The target was coactosin-like protein, with this sequence: MVAVDRDGLFSAYEAVRDDKTEEEWALFGYDDSNTVVHLKSGSQYDDFLTELKDEERCYAYLRIQSGDELSKRAKFVFVAWIGENVSGMKKAKVGTDKSSVKAVLKNFAIEISTGEKHELELEEVRAAVRKAGGANYGTGQ

The starting nanobody, numbered sequentially along its chain, was: DVQLVESGGGLVQPGGSLRLSCAASESLFKGYNMAWYRQGPGEQRELVAVIYSNGLTKYADSVKGRFTISRDNAKNMVYLLMSNLRPEDTAVYYCNRYARGPWGQGTQVTVSS

Folding the sequences together gives this model.
């Protein structure tokens, strides 16, 4: 299993979930030792999108405002970003590593795995959250 | 146009102290975890200390109890207070975002009698 900086991940995750913080998203990635660590948090969605590089793999936890009649509260999204230029070995490793990341970032409505920024445009993510909104989700036990 | 500028290095005797500073543009600082790294002669760059955006800190075992990392979010500054310096601490010290590049020129710290 991949090494994970659990305290750093959990602290950032809690901040995104907390209605009282400004943090709307958190980005996580691999350090030099291949440990998954918290990289950055922010409040502006476009800033999150600028962090996604074709040469990198990373994970994100997003706070998304839902306009659904049944789910007018914030919804949370787990993202596995696999840049187009990432090696096949690193791409495959994301598939196994994300279970260790989701063990810390447990509560989310949907998961999006992509290397295409247009799939992560805010309106697309809101639509995906809305389509999933009839079911209760988490890390999916 | 985006910059990280390290300063405060110098020559110091064993047992002495130095305070390193890192000035960052807002685009490199806001929301990021920040770190100090060092690279000694003939060595690979190594992590020295991390300060998370929420103020949590982590240290390499080799510097625990001697070094203190801090940040000033209002000024976009990161600091490394180095105490009880040893010859083994001689290195070029770099500031950066944790787990991110690219790298600046660093600041030289030399610990010698």
């Amino acid at each position: 299993m991949v090494a994970v900086d659990r305290d750093g991940l959990f602290s950032a995750y809690e901040a995104v979930r907390d209605d009282k913080t400004e943090e709307e998203w958190a980005l996580f990635g691999y350090d030099d030792s291949n440990t998954v660590v918290h990289l950055k948090s922010g409040s502006q969605y476009d800033d999150f999108l600028t962090e996604l590089k074709d040469e990198e793999r990373c994970y994100a936890y997003l706070r998304i405002q839902s306009g659904d009649e049944l789910s007018k509260r914030a919804k949370f999204v787990f993202v596995a970003w696999i840049g187009e230029n990432v090696s096949g070995m690193k791409k495959a490793k994301v598939g196994t590593d994300k279970s260790s990341v989701k063990a810390v970032l447990k509560n989310f409505a949907i998961e999006i795995s992509t290397g295409e920024k247009h799939e992560l445009e805010l309106e697309e993510v809101r639509a995906a959250v809305r389509k999933a909104g009839g079911a209760n989700y988490g890390t999916g036990q | 146009d985006v910059q990280l500028v390290e300063s405060g290095g110098g020559l110091v005797q064993p047992g002495g102290s130095l305070r390193l500073s890192c000035a960052a543009s807002e685009s490199l600082f806001k929301g990021y975890n920040m770190a100090w790294y060092r690279q000694g002669p003939g060595e690979q760059r190594e992590l020295v200390a991390v300060i998370y955006s929420n103020g949590l800190t982590k240290y390499a075992d080799s510097v625990k109890g001697r070094f203190t990392i801090s940040r000033d979010n209002a000024k976009n500054m990161v600091y490394l207070l180095m105490s009880n310096l040893r010859p083994e601490d001689t290195a070029v010290y770099y500031c950066n975002r944790y787990a991110r590049g690219p790298w600046g020129q660093g600041t030289q710290v030399t610990v010698s009698s």

All structures and binding changes described here were computational predictions, not measurements.

The first candidate replaced Y with L at position 98, in the nanobody's CDR3, and was predicted to be deleterious. Neither it nor the starting design settled into a reliable binding mode, so no particular contact could be blamed. The starting design remained the current lead.

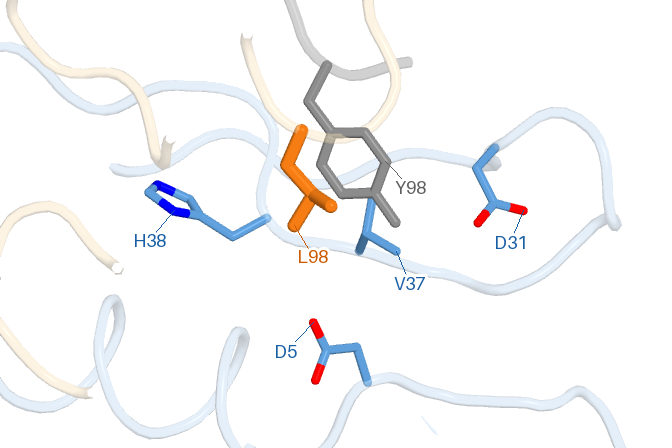
Y to L at position 98, with the old side chain gray, the new one orange and target D5, D31, V37 and H38 blue. These views use one predicted model apiece and draw its polar contacts as dashes; some don't hold up in repeat predictions, and the text doesn't count them.

Replacing L with S at position 56, in CDR2, was predicted to be neutral. A small hydroxyl took the place of a hydrophobic side chain, but the nanobody's placement stayed uncertain.

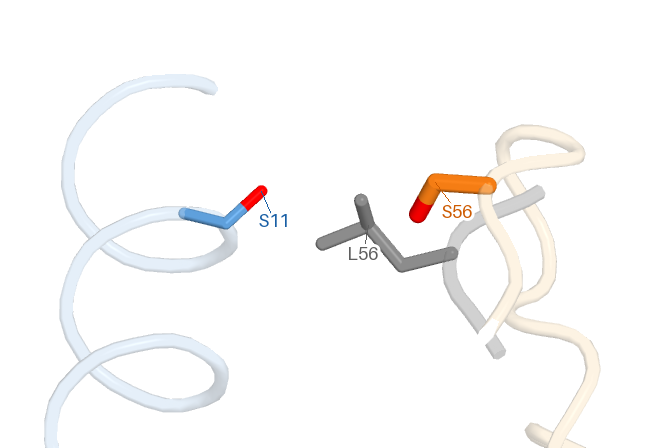
L to S at position 56, with target S11.

Y to G at position 98 underperformed in silico. As with leucine, there was no dependable complex to inspect, although the two results together suggested that the tyrosine contributed something.

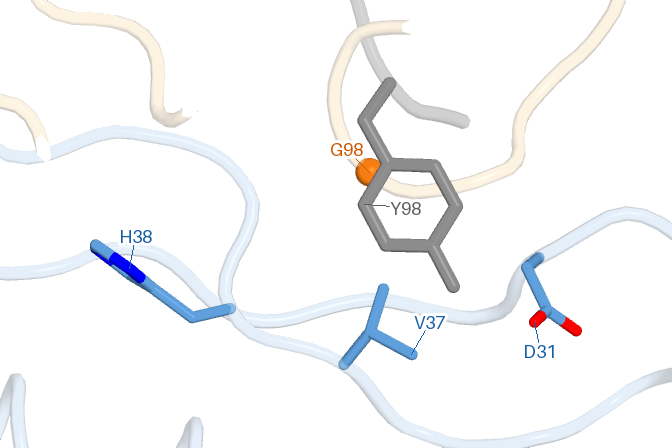
Y to G at position 98, with target D31, V37 and H38.

In CDR2, S to N at position 53 left predicted binding about the same. The new amide did donate a hydrogen bond to target E23, but this brought no clear advantage and the replacement was not kept.

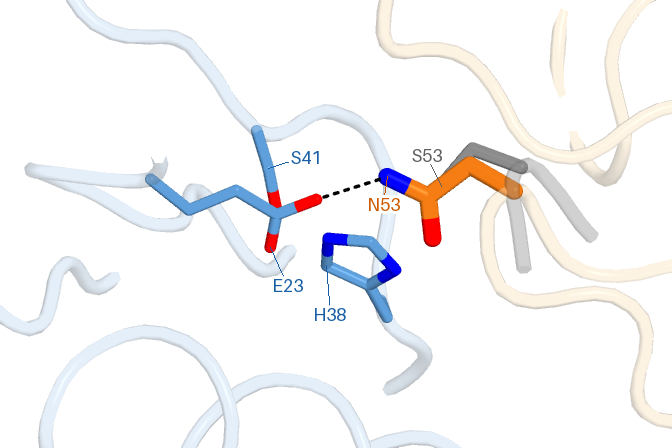
S to N at position 53, with target E23, H38 and S41.

K to S at position 30, in CDR1, scored as neutral in silico. Removing the long, charged side chain left the binding mode unresolved.

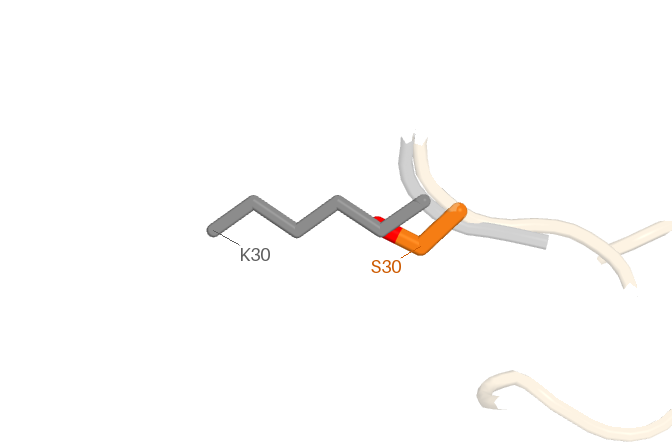
K to S at position 30, with no target residue close enough to draw.

With L to I at position 56, the prediction was essentially unchanged. Moving the branch point of this hydrophobic side chain did not give the nanobody a definite place on the target.

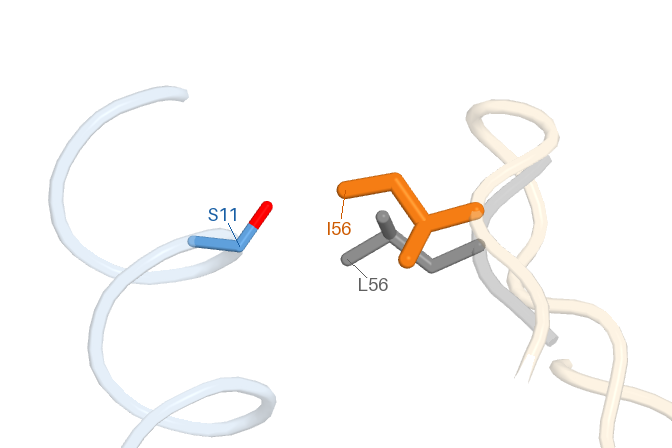
L to I at position 56, with target S11.

The next candidate combined K to R at position 58, in CDR2, with Y to L at position 98, and it underperformed in silico. Its placement was again unreliable. The leucine alone had been unfavorable, so little could be concluded about the arginine.

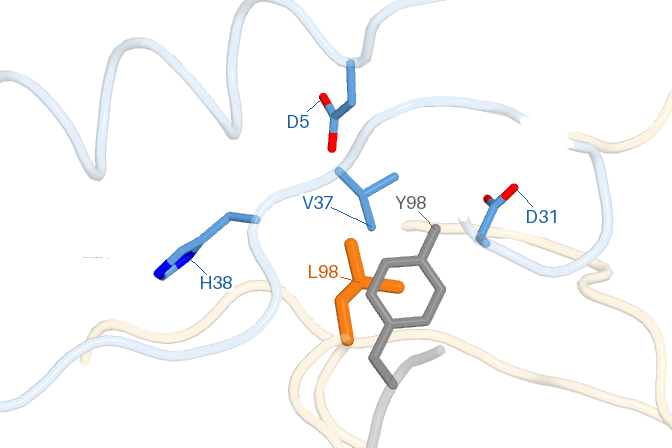
Y to L at position 98, with target D5, D31, V37 and H38.

N to S at position 33, in CDR1, was predicted to be strongly beneficial. The complex now had a well-defined arrangement, in which S33 hydrogen-bonded to target H38 and paired its backbone with that of target L39. Both lie in a target strand, and the shorter side chain probably let CDR1 come close enough for main-chain pairing while still offering a polar group. This candidate became the current lead.

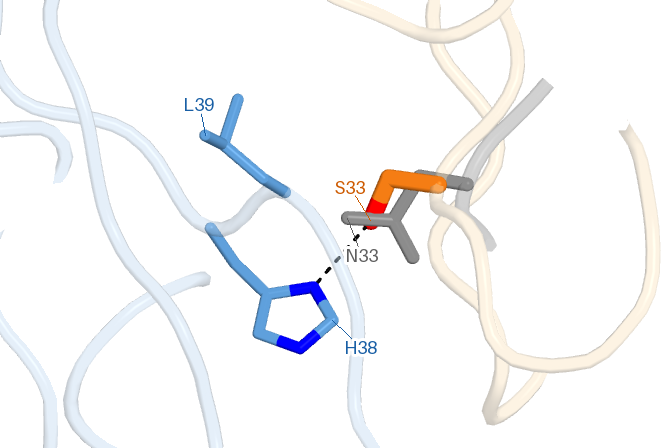
N to S at position 33, with target H38 and L39.

S to Y at position 33 underperformed badly in silico. The defined binding mode disappeared, and with it the bonds to target H38 and L39. Tyrosine also carries a hydroxyl, but its ring presumably could not fit where the two backbones met.

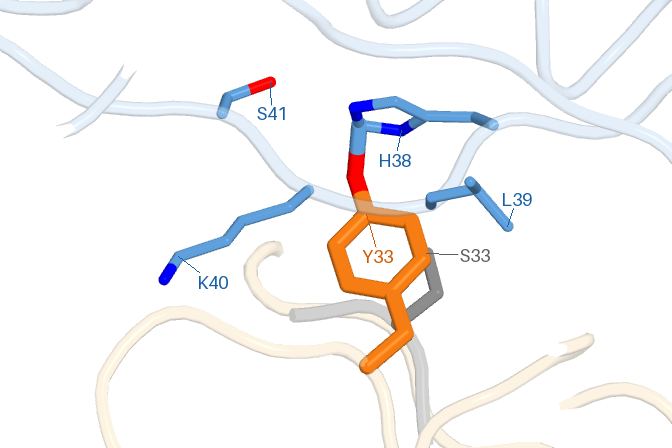
S to Y at position 33, with target H38, L39, K40 and S41.

Y to L at position 98, now made in the S33 background, was predicted to be deleterious. Leucine lay against target V37 just as tyrosine had, and nanobody Y32 gained a contact with target L39. These contacts did not explain the decline, though the broad ring may have covered that surface better.

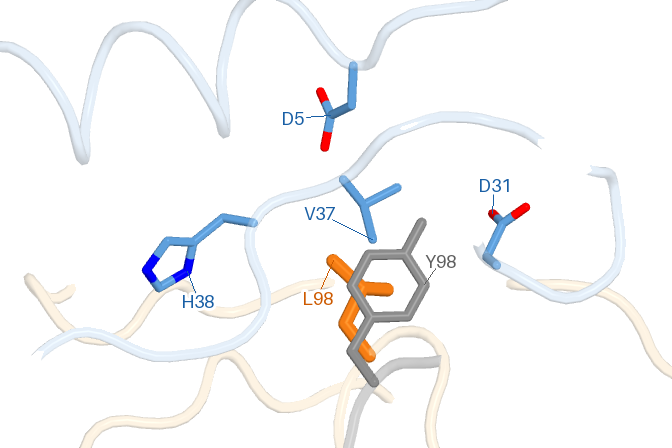
Y to L at position 98, with target D5, D31, V37 and H38.

The model found S to M at position 53 strongly deleterious. Serine had only grazed target E23, H38 and S41, whereas methionine pressed against H38 and S41. Nanobody Y32 picked up a contact with target L39, but S33 lost its backbone bond to that residue, and R100 in CDR3 lost its salt bridge to target E56. A long, nonpolar side chain in this polar site seemed to have shifted the nanobody at the expense of better interactions.

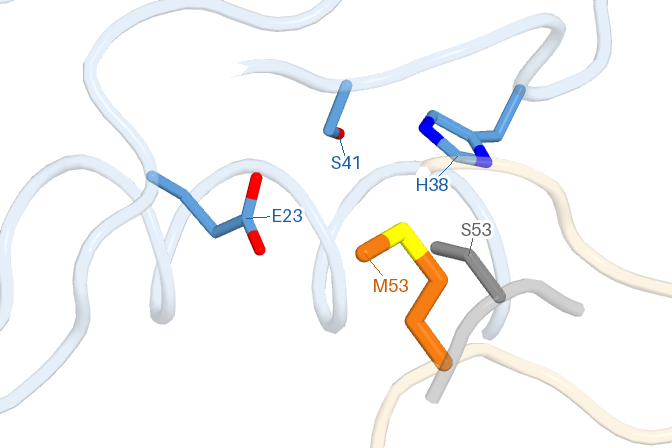
S to M at position 53, with target E23, H38 and S41.

Together, Y to R at position 32, in CDR1, and Y to L at position 98 fell far below the current lead in silico. Y32 had rested against target K40 and hydrogen-bonded to target E51. Arginine made a salt bridge with E51 but also put its positive charge beside K40, while L98 kept the contact with target V37. Repulsion may have added to the known cost of the leucine, although the arginine was never tested alone.

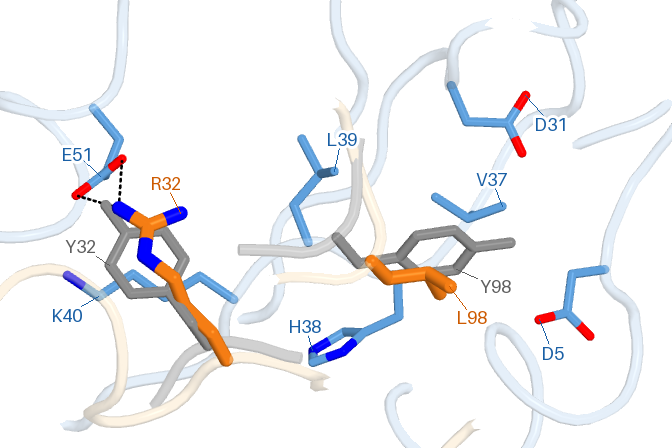
Y to R at position 32 and Y to L at position 98, with target D5, D31, V37, H38, L39, K40 and E51.

S to H at position 53, paired with K to R at position 58, outperformed the current lead in silico. Where serine had made only glancing contact, histidine fitted against target A12, H38 and S41 and hydrogen-bonded to E23 and S41. Unlike methionine, it could both fill the space and satisfy its polar neighbors. R58 preserved the lysine's salt bridge with target D5. The new contacts pointed toward the histidine, but neither replacement was isolated, and both were carried forward.

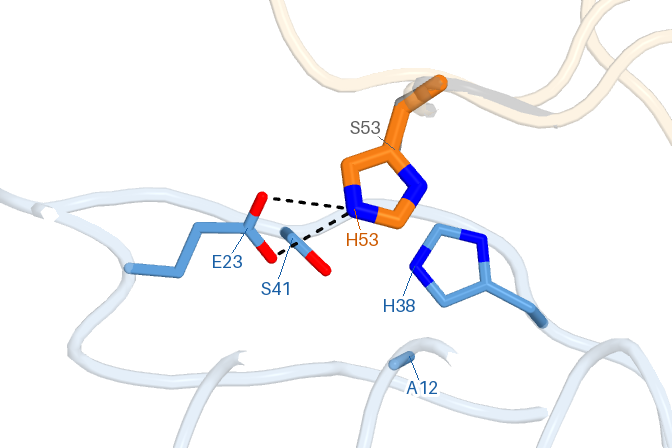
S to H at position 53, with target A12, E23, H38 and S41.

K to P at position 30 was predicted to be highly deleterious. The lysine had merely brushed target K40, proline made no persistent contact, and nanobody Y32 gained a hydrogen bond to K40. So small a change in contacts hardly accounted for the result. More plausibly, proline constrained the CDR1 backbone just ahead of the stretch that paired with the target.

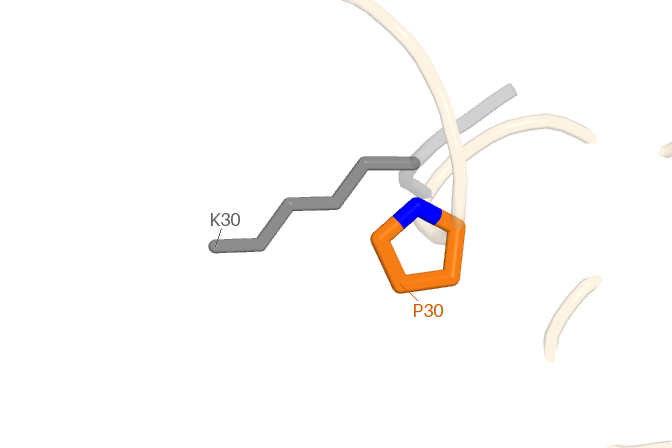
K to P at position 30, with no target residue close enough to draw.

Y to Q at position 52, in CDR2, proved beneficial in silico. Tyrosine had hydrogen-bonded to target D5 and leaned on G8 in a target helix. Glutamine gave up the D5 bond, but bonded to the backbone of G8 and nestled against both G8 and H38. Elsewhere, nanobody S33 added a bond to the H38 backbone and Y98 gained a hydrogen bond and close contact with target D31, while H53 lost touch with target A12. The slimmer side chain apparently let the nanobody seat itself better, and this candidate became the current lead.

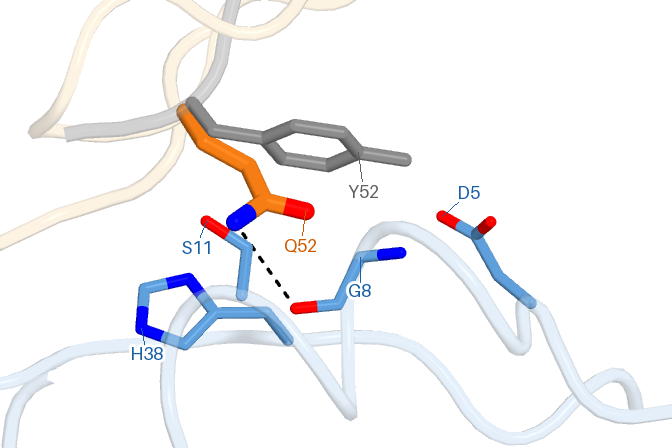
Y to Q at position 52, with target D5, G8, S11 and H38.

A candidate carrying Y to F at position 32 and S to P at position 33 underperformed severely in silico. The binding mode could no longer be defined. Phenylalanine lacked the hydroxyl available for bonding to target E51, and proline lacked both serine's hydroxyl and the backbone NH that strand pairing can use. The proline was the likelier cause, but the pair did not separate the two effects.

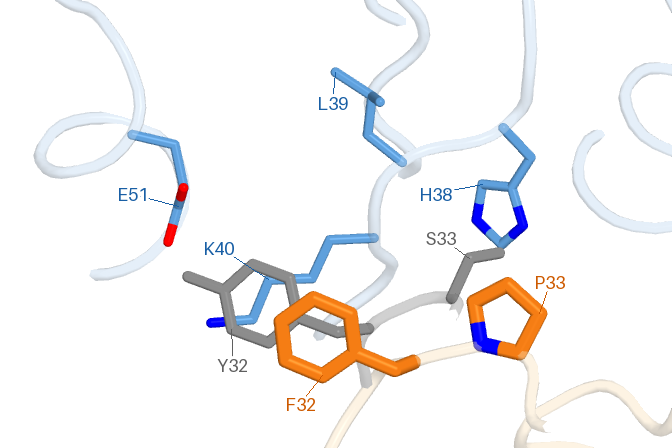
Y to F at position 32 and S to P at position 33, with target H38, L39, K40 and E51.

Y to Q at position 32 was predicted to be neutral. Glutamine lost the interactions with target E51, but stayed against K40 and hydrogen-bonded to the backbone of L39, while nanobody Q52 gained a bond to target S11. The exchange seemed roughly even, suggesting that an aromatic ring was not essential here. The current lead kept Y32.

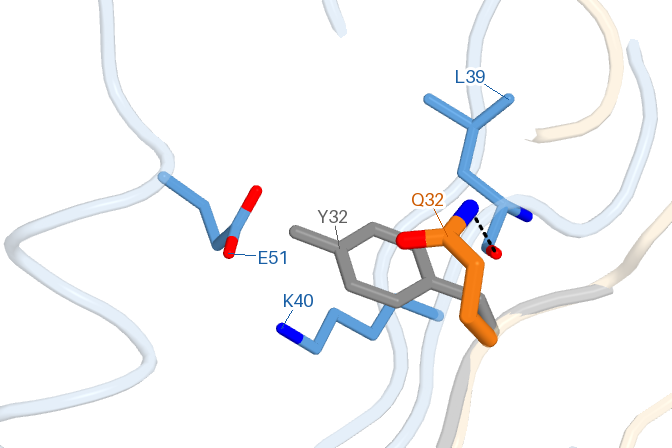
Y to Q at position 32, with target L39, K40 and E51.

K to H at position 30 together with G to S at position 31, both in CDR1, came out deleterious in the prediction. H30 lost the lysine's faint contact with target K40. S31 kept glycine's backbone pairing with target S41, added another bond to that backbone and touched K40. Nanobody Y32 gained a bond to K40 but no longer lay against E51, and R58 made additional contact with target D5. The added contacts left the decline unexplained, and neither replacement could be singled out.

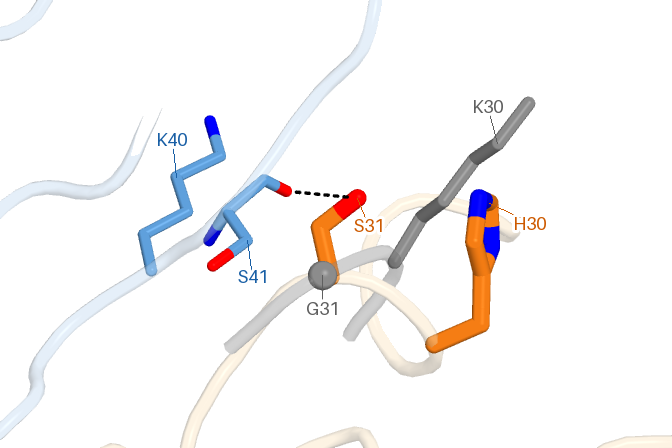
K to H at position 30 and G to S at position 31, with target K40 and S41.

The best design overall was therefore the one carrying S33, Q52, H53 and R58. It far outperformed the starting nanobody in silico and had a confidently predicted interface. Its sequence was: DVQLVESGGGLVQPGGSLRLSCAASESLFKGYSMAWYRQGPGEQRELVAVIQHNGLTRYADSVKGRFTISRDNAKNMVYLLMSNLRPEDTAVYYCNRYARGPWGQGTQVTVSS

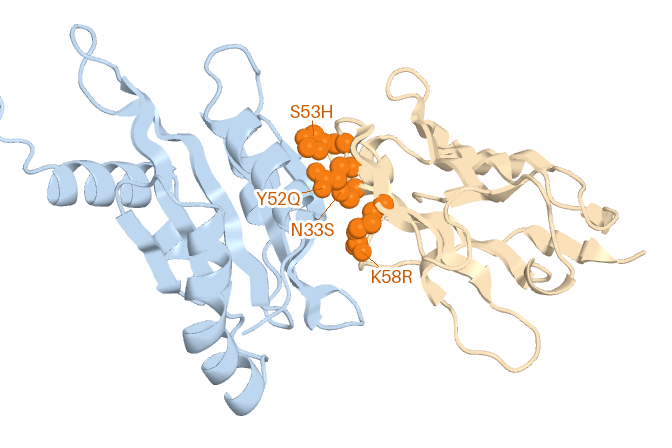
The final complex, with the target pale blue, the nanobody pale orange and the side chains that differ from the start as orange spheres.

Above all, the predictions favored a CDR1 that could pair with the target strand running from H38 to S41, using the backbones of G31 and S33. Position 33 did best with a small hydroxyl side chain for target H38. Position 32 accepted tyrosine or glutamine, both uncharged and able to hydrogen-bond, alongside target K40.

In CDR2, the favored design had a slim amide at position 52 for target G8 and H38, a polar ring at 53 for target E23 and S41, and a positive charge at 58 for target D5. N54 and L56 met the target helix at S11 and D7, respectively. In CDR3, tyrosine was preferred at position 98, against target D31 and V37, while A99 touched D31 and R100 formed salt bridges with target E51 and E56.

The predictions argued against bulk at position 33, proline in this part of CDR1, methionine at 53, leucine or glycine at 98 and, less certainly, a positive charge at 32. Extra contacts alone did not ensure better predicted binding, and the best candidates made theirs while keeping the CDR1 backbone pairing intact.